Interviewer: This site on accessory Sec system protein Asp3, from Lactococcus lactis, sets hydrophobic strands beside loops rich in serine and glycine. How can a 90-residue minibinder cover the greasy side chains while satisfying the polar groups next door?

The target is: MNFEVKWNEFVNKIFTHGSEIKYINNGRGVYFQNLYFSSGSIIVQWSSAPYYPVTRTGLQLPLLKRGNAYNLNVALDETPKGSLLIRVSYYDRSEELIGAEIISLNGGEFIYPHNAFSYTIELINTGVSSLFFDKLTISESRLKKETLHKI

The starting binder is: DDDDDDDDDESELSLQRLLKLAKNSENAPQFHQALSSFFLEAQIKKELNGKGSGLSKKDVDQLRKLLSKYFKDNPRAYRQFERFLKELSQ

The predicted pose of the binder on its target:
């Protein structure tokens, strides 16, 4: 329904090489700085099927219904402006990439594909120096399936 | 006889919009974000289809020129994006 995605030290992947990371308020805020990594690199990745079992840390991402539309909203402040993007990637049962979507920090909608078994959400470096992350929120879209399936 | 080159039309429109934004360069953050989105979309196409990014030699030359101009005073960012462009053109 409405899920808050938090950045803590147990998320699926974090780019740590040459990074300065400060966890504030038990993961309700994260300061990240790195001046040395390439554009296109993953800063942080959340997964619906993380490397460690979710029973130790809880869900990183919510369970989604195939074919449904969702809204992604971001509370994040980056320097310089325009230096981050969000990538949502979908994988089949064999962990093969079957689709992806690029979403700006202004937020956006995505559709969970009918053949998806898992998904990831990533902050992608496009020239960042530093950022302050508060949270990502995933909620059900107001758009109906019928509207999205219009032929 | 219009062709069914919807993917090519979409790619050309995206590059044309990027070049248009570059002309109005007083909006640097908007241009930076559009440039990054264009590169990431090209990467996704390459990864999903296996037939390359869809960028022609002309597109690559135009983009390199654009990177040169936009990141004139930021050689670190220029190198990062040029490397990205090189990987996309392979």
């Amino acid at each position: 329904m409405n899920f808050e995605v938090k950045w803590n030290e147990f998320v699926n992947k974090i780019f740590t090489h040459g990074s300065e990371i400060k966890y504030i308020n038990n993961g309700r805020g994260v300061y990240f700085q790195n001046l040395y990594f390439s554009s296109g690199s993953i800063i942080v990745q959340w997964s619906s099927a993380p490397y460690y079992p979710v029973t130790r840390t809880g869900l990183q991402l919510p369970l989604l219904k195939r074919g449904n539309a969702y809204n992604l909203n971001v509370a994040l402040d980056e320097t310089p402006k325009g230096s981050l993007l969000i990538r949502v990637s979908y994988y089949d049962r064999s962990e093969e990439l079957i689709g992806a979507e690029i979403i700006s920090l202004n937020g956006g909608e995505f559709i969970y594909p009918h053949n998806a078994f898992s998904y990831t959400i990533e902050l992608i470096n496009t020239g960042v120096s530093s950022l302050f992350f508060d949270k990502l929120t995933i909620s059900e879209s107001r758009l109906k399936k019928e509207t999205l399936h219009k032929i | 006889d219009d062709d069914d080159d919807d993917d090519d039309d979409e790619s050309e429109l995206s590059l044309q919009r990027l070049l248009k934004l570059a002309k109005n360069s007083e909006n640097a953050p908007q241009f930076h974000q559009a440039l990054s989105s264009f590169f990431l979309e090209a990467q996704i196409k390459k990864e999903l289809n296996g037939k390359g990014s869809g960028l022609s030699k002309k597109d690559v030359d135009q983009l390199r020129k654009l990177l040169s101009k936009y990141f004139k005073d930021n050689p670190r960012a220029y190198r990062q994006f040029e490397r990205f462009l090189k990987e996309l053109s392979q």

Designer: Every structure and binding outcome here is a computer prediction, not a measurement. The starting binder, our first lead, has no reliable placement on the target.

Interviewer: Does H32Y/E47A make a stronger or weaker binder?

Designer: Weaker, by prediction. Neither design docks convincingly, so contacts cannot explain why.

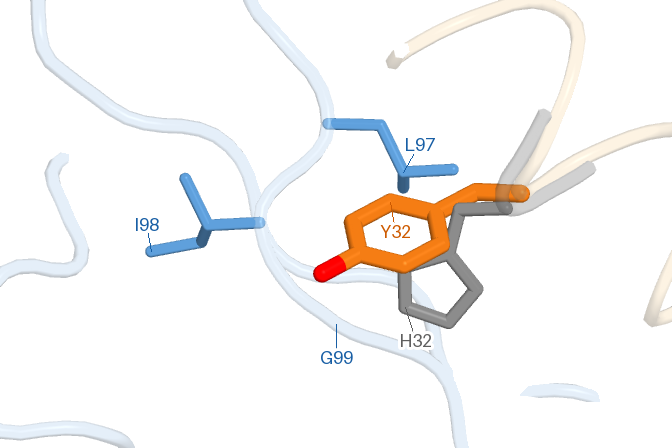
H32Y near target L97, I98 and G99, with the old binder laid onto the new pose, the old side chain gray, the new orange and target residues blue. Each close-up shows one of several predicted models, with close polar atoms joined by dashes; the text goes by what most predictions agree on, which may be fewer bonds.

Interviewer: How does E47R/F81L affect the bound state?

Designer: It is predicted to be destabilised. The substitutions reverse a charge in helix 2 and remove an aromatic ring in helix 4, but there is still no trustworthy pose to interpret. The start remains the current lead.

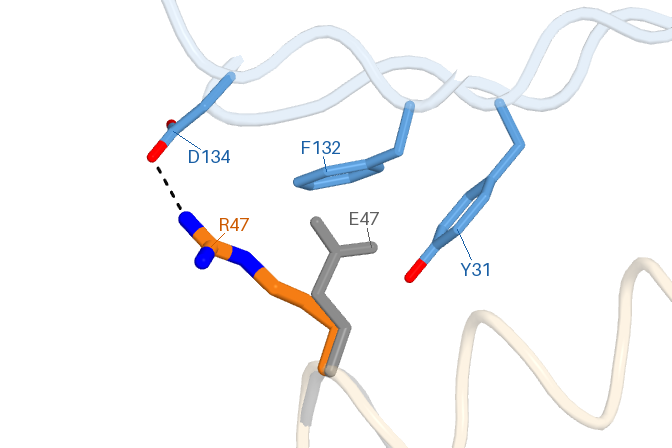
E47R near target Y31, F132 and D134, with the old binder laid onto the new pose.

Interviewer: Would Q33E/E41K bind more weakly than the current lead, or more strongly?

Designer: More strongly, the prediction says, and both substitutions carry forward. A defined pose appears, with binder E33 in helix 2 resting against target L85. Binder K41 lies near target K150, normally a repulsive pairing, so the contacts don't fully explain the gain, and neither substitution can take sole credit.

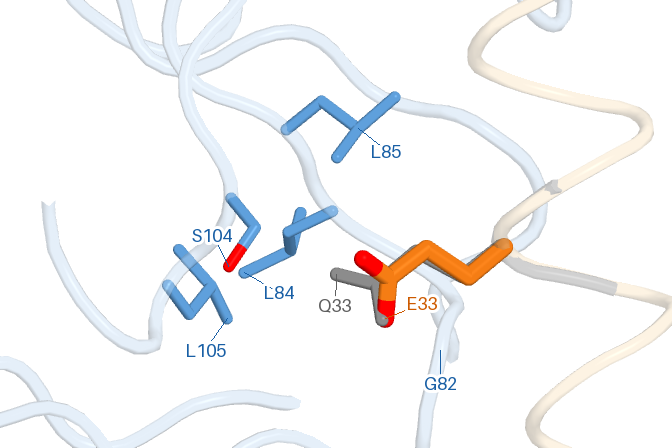
Q33E with target G82, L84, L85, S104 and L105.

Interviewer: Up, down or flat: binding after S36D/L40M?

Designer: Far down, as modelled, and the pose becomes uncertain. In the current lead, S36 sits against target L85 and hydrogen-bonds to target T126, while binder L40 nestles among target L85, I102 and I124. Burying aspartate's charge may be costly, or methionine may fit less well than leucine.

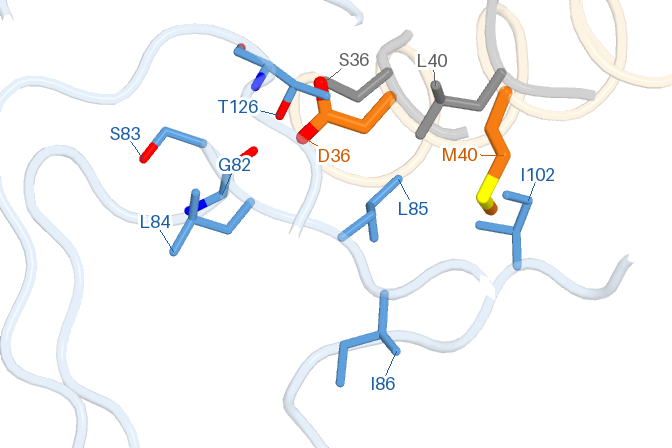
S36D/L40M laid onto the earlier pose, near target L85, I102 and T126.

Interviewer: Does Q80T/R83E damage the interface?

Designer: No, predicted binding benefits, and this variant becomes the current lead. In helix 4, Q80's hydrogen bonds to target S39 and the F37 backbone give way to T80 packing against target S39 and T126. Binder R83 only grazes target S38, whereas E83 lies against S39.

Elsewhere, binder R76 gains a hydrogen bond to the target's N34 backbone, while binder Q43 loses its bond to target R87 and binder F84 its packing against target S39. The shorter side chains may let the helix settle differently against the loops.

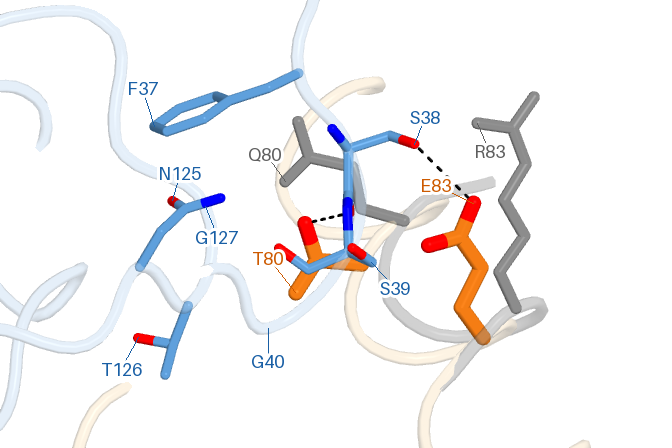
Q80T/R83E with target F37, S38, S39 and T126.

Interviewer: Does S36L reduce affinity?

Designer: Yes, predicted affinity falls sharply. Serine fits against target L85 and T126, hydrogen-bonding to the latter; with leucine, no dependable pose remains. This lone substitution suggests there is too little room, even for a hydrophobic side chain beside a hydrophobic partner.

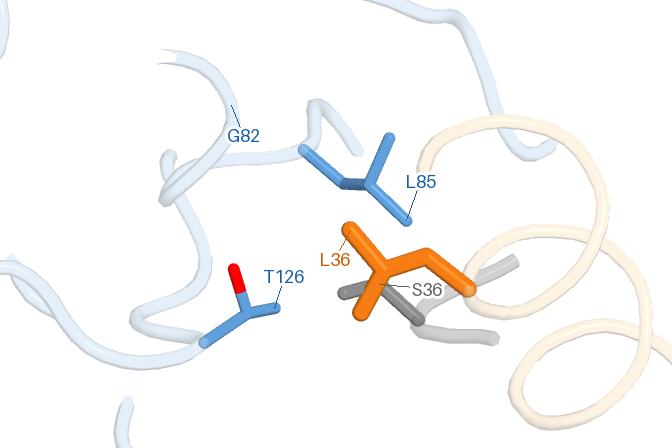
S36L with target G82, L85 and T126.

Interviewer: Is R76V/R79W a stronger or weaker binder?

Designer: Neither; predicted binding is comparable, so the current lead stays. Binder R76 lies against target L35 and S129 and hydrogen-bonds to the backbone of N34, L35 and V128, whereas V76 simply contacts target G127. Binder position 79 goes from brushing target S38 to brushing S39. The contacts don't explain why losing those bonds costs so little.

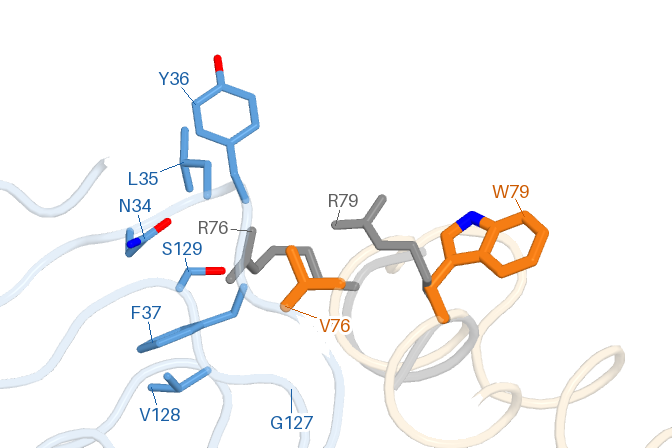
R76V/R79W with target N34, L35, G127, V128 and S129.

Interviewer: What does S36G/K45I do to the bound state?

Designer: It is stabilised in the prediction, and both substitutions are kept. Binder G36 gives up serine's hydrogen bond and only skims target L85 and T126, while binder E33 gains contact with target S104. Neither lysine nor isoleucine at binder position 45 steadily contacts the target. A tight space at 36 would fit the aspartate and leucine results too, though K45I may contribute.

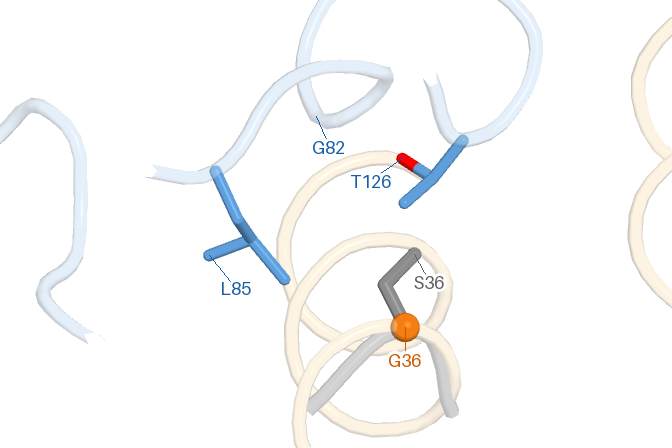
S36G with target G82, L85 and T126.

Interviewer: Would H32I/Q43W bind more weakly or more strongly?

Designer: Much more weakly, by prediction, with no credible docking. Binder H32 lies against target G82 and S83 and hydrogen-bonds to the T126 backbone, which isoleucine's side chain cannot do. Binder Q43 just reaches target R87, where tryptophan might be too bulky. Either could be responsible.

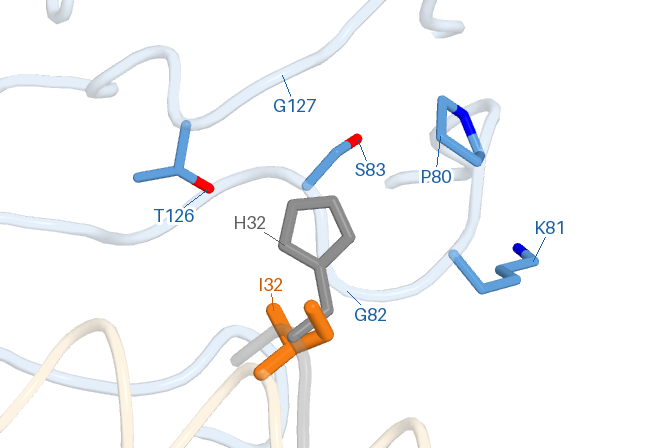
H32I laid onto the earlier pose, near target G82, S83 and T126.

Interviewer: Is binding up, down or flat after P29K/E47I?

Designer: Steeply down, as computed, and the placement is unresolved. In the current lead, P29 meets target K81 and E47 meets target L97. A lysine beside K81 could be repelled, but its effect cannot be separated from E47I.

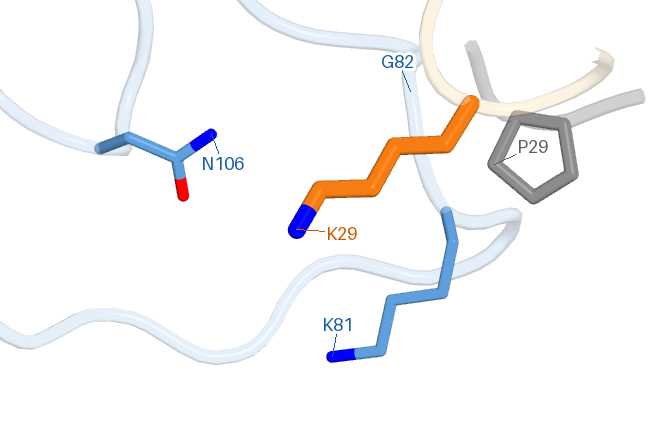
P29K laid onto the earlier pose, near target K81, G82 and N106.

Interviewer: Can you tell me whether A77L damages the interface?

Designer: It is expected to benefit binding, and it carries forward. Alanine in helix 4 scarcely reaches target T126 and G127; leucine packs against G127, plausibly covering backbone that glycine leaves exposed.

Binder L40 also gains contact with target T126, and binder Q43 and R76 gain hydrogen bonds to target R87 and the G127 backbone, respectively. In exchange, binder E33, K41 and E47 lose their respective packing against target S104, I102 and L97.

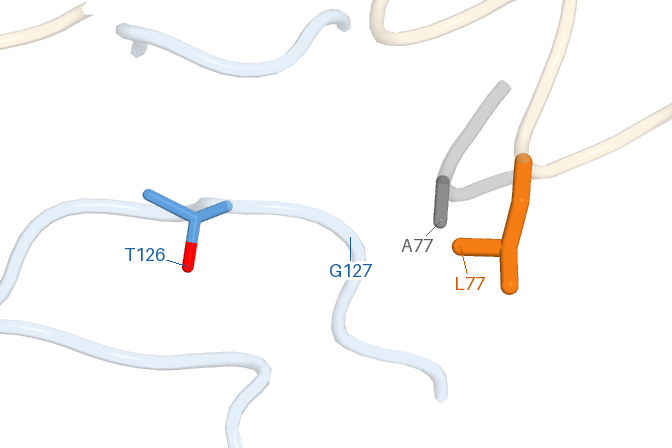
A77L with target T126 and G127.

Interviewer: Does E87K reduce affinity?

Designer: No, predicted affinity is about unchanged, and the substitution is not kept. Binder E87 has no lasting target contact, while K87 hydrogen-bonds to target S38. That bond may do little more than replace bonds to water.

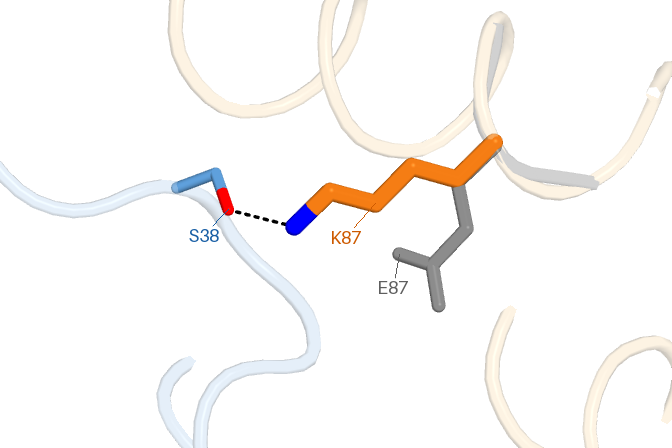
E87K with target S38.

Interviewer: Would you call L40W/R76W stronger or weaker?

Designer: Far weaker, as modelled, without a settled pose. Binder L40 fits among target L85, I102, I124 and T126, where tryptophan may be too large. Binder R76 hydrogen-bonds to target S129 and the G127 and V128 backbone. The earlier tolerance of valine at 76 casts suspicion on position 40, but tryptophan could crowd either place.

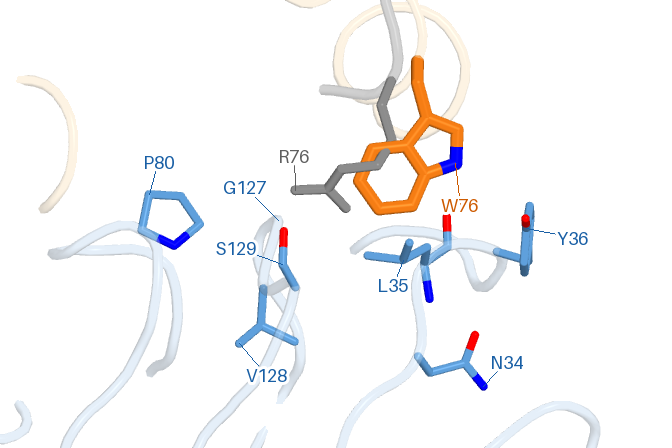
R76W laid onto the earlier pose, near target L35, G127, V128 and S129.

Interviewer: How does E47R/F81L affect the bound state of the current lead?

Designer: It is predicted to be greatly destabilised, the same direction as in the starting binder, and the pose is no longer clear. Binder F81 rests against target S39 and T126, a surface leucine may cover poorly. Binder E47 lightly touches target R87 and L97, so arginine could also bring like charges together.

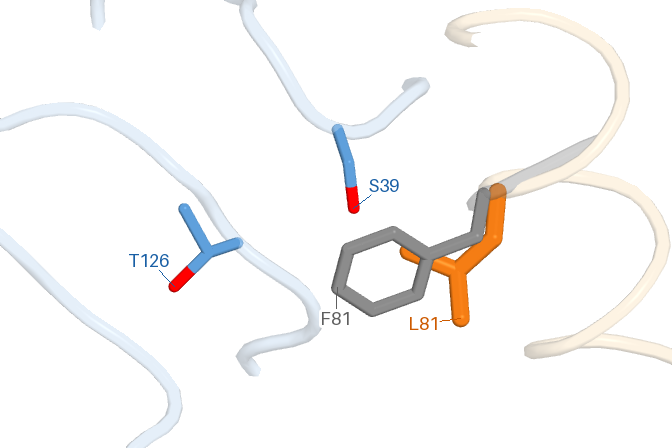
F81L laid onto the earlier pose, near target S39 and T126.

Interviewer: Would D4E bind more weakly or more strongly?

Designer: Probably neither; the predictions are roughly equal, and the current lead stays. This binder loop position keeps its charge and makes no persistent target contact with either residue.

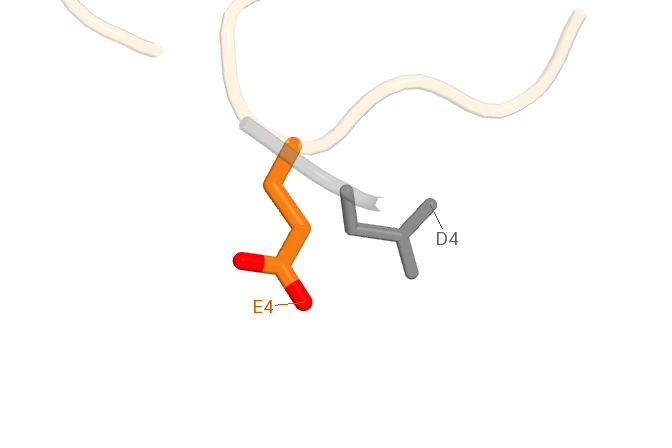
D4E, with no target residue close enough to draw.

Interviewer: Which design is best overall?

Designer: The one carrying Q33E/S36G/E41K/K45I/A77L/Q80T/R83E. It is predicted to bind far better than the start, with a confidently modelled interface.

Its sequence is: DDDDDDDDDESELSLQRLLKLAKNSENAPQFHEALGSFFLKAQIIKELNGKGSGLSKKDVDQLRKLLSKYFKDNPRLYRTFEEFLKELSQ

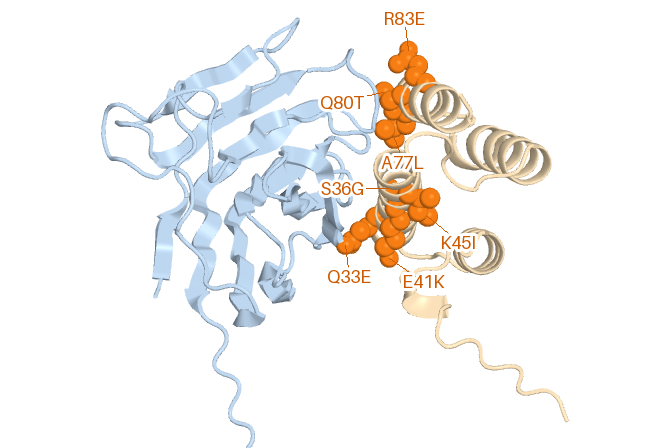
The final complex, with the target pale blue, the binder pale orange and side chains that differ from the start as orange spheres.

Interviewer: What does this target want from a binder?

Designer: The predictions favor two helices sharing the work. Binder helix 2 covers the strands with aliphatic side chains: L40 on target L85, I102 and I124, I44 on target A100 and I102, and L48 on target L97 and I98. Around them, binder P29 meets target K81, and polar H32, E33 and Q43 hydrogen-bond to target T126, S104 and R87, respectively. Binder position 36 appears to need a very small residue.

Helix 4 covers the loops, with leucine at 77 against target G127, compact, polar T80 and aromatic F81 and F84 around target S39, and R76 bonding to backbone, though that arginine seems replaceable.

The clearest single-substitution lessons are to favor leucine at 77 and avoid it at 36. Less certainly, because the evidence comes from pairs, the predictions discourage aspartate at 36, tryptophan at 40, 43 or 76, and replacing binder P29, H32, L40, E47 or F81.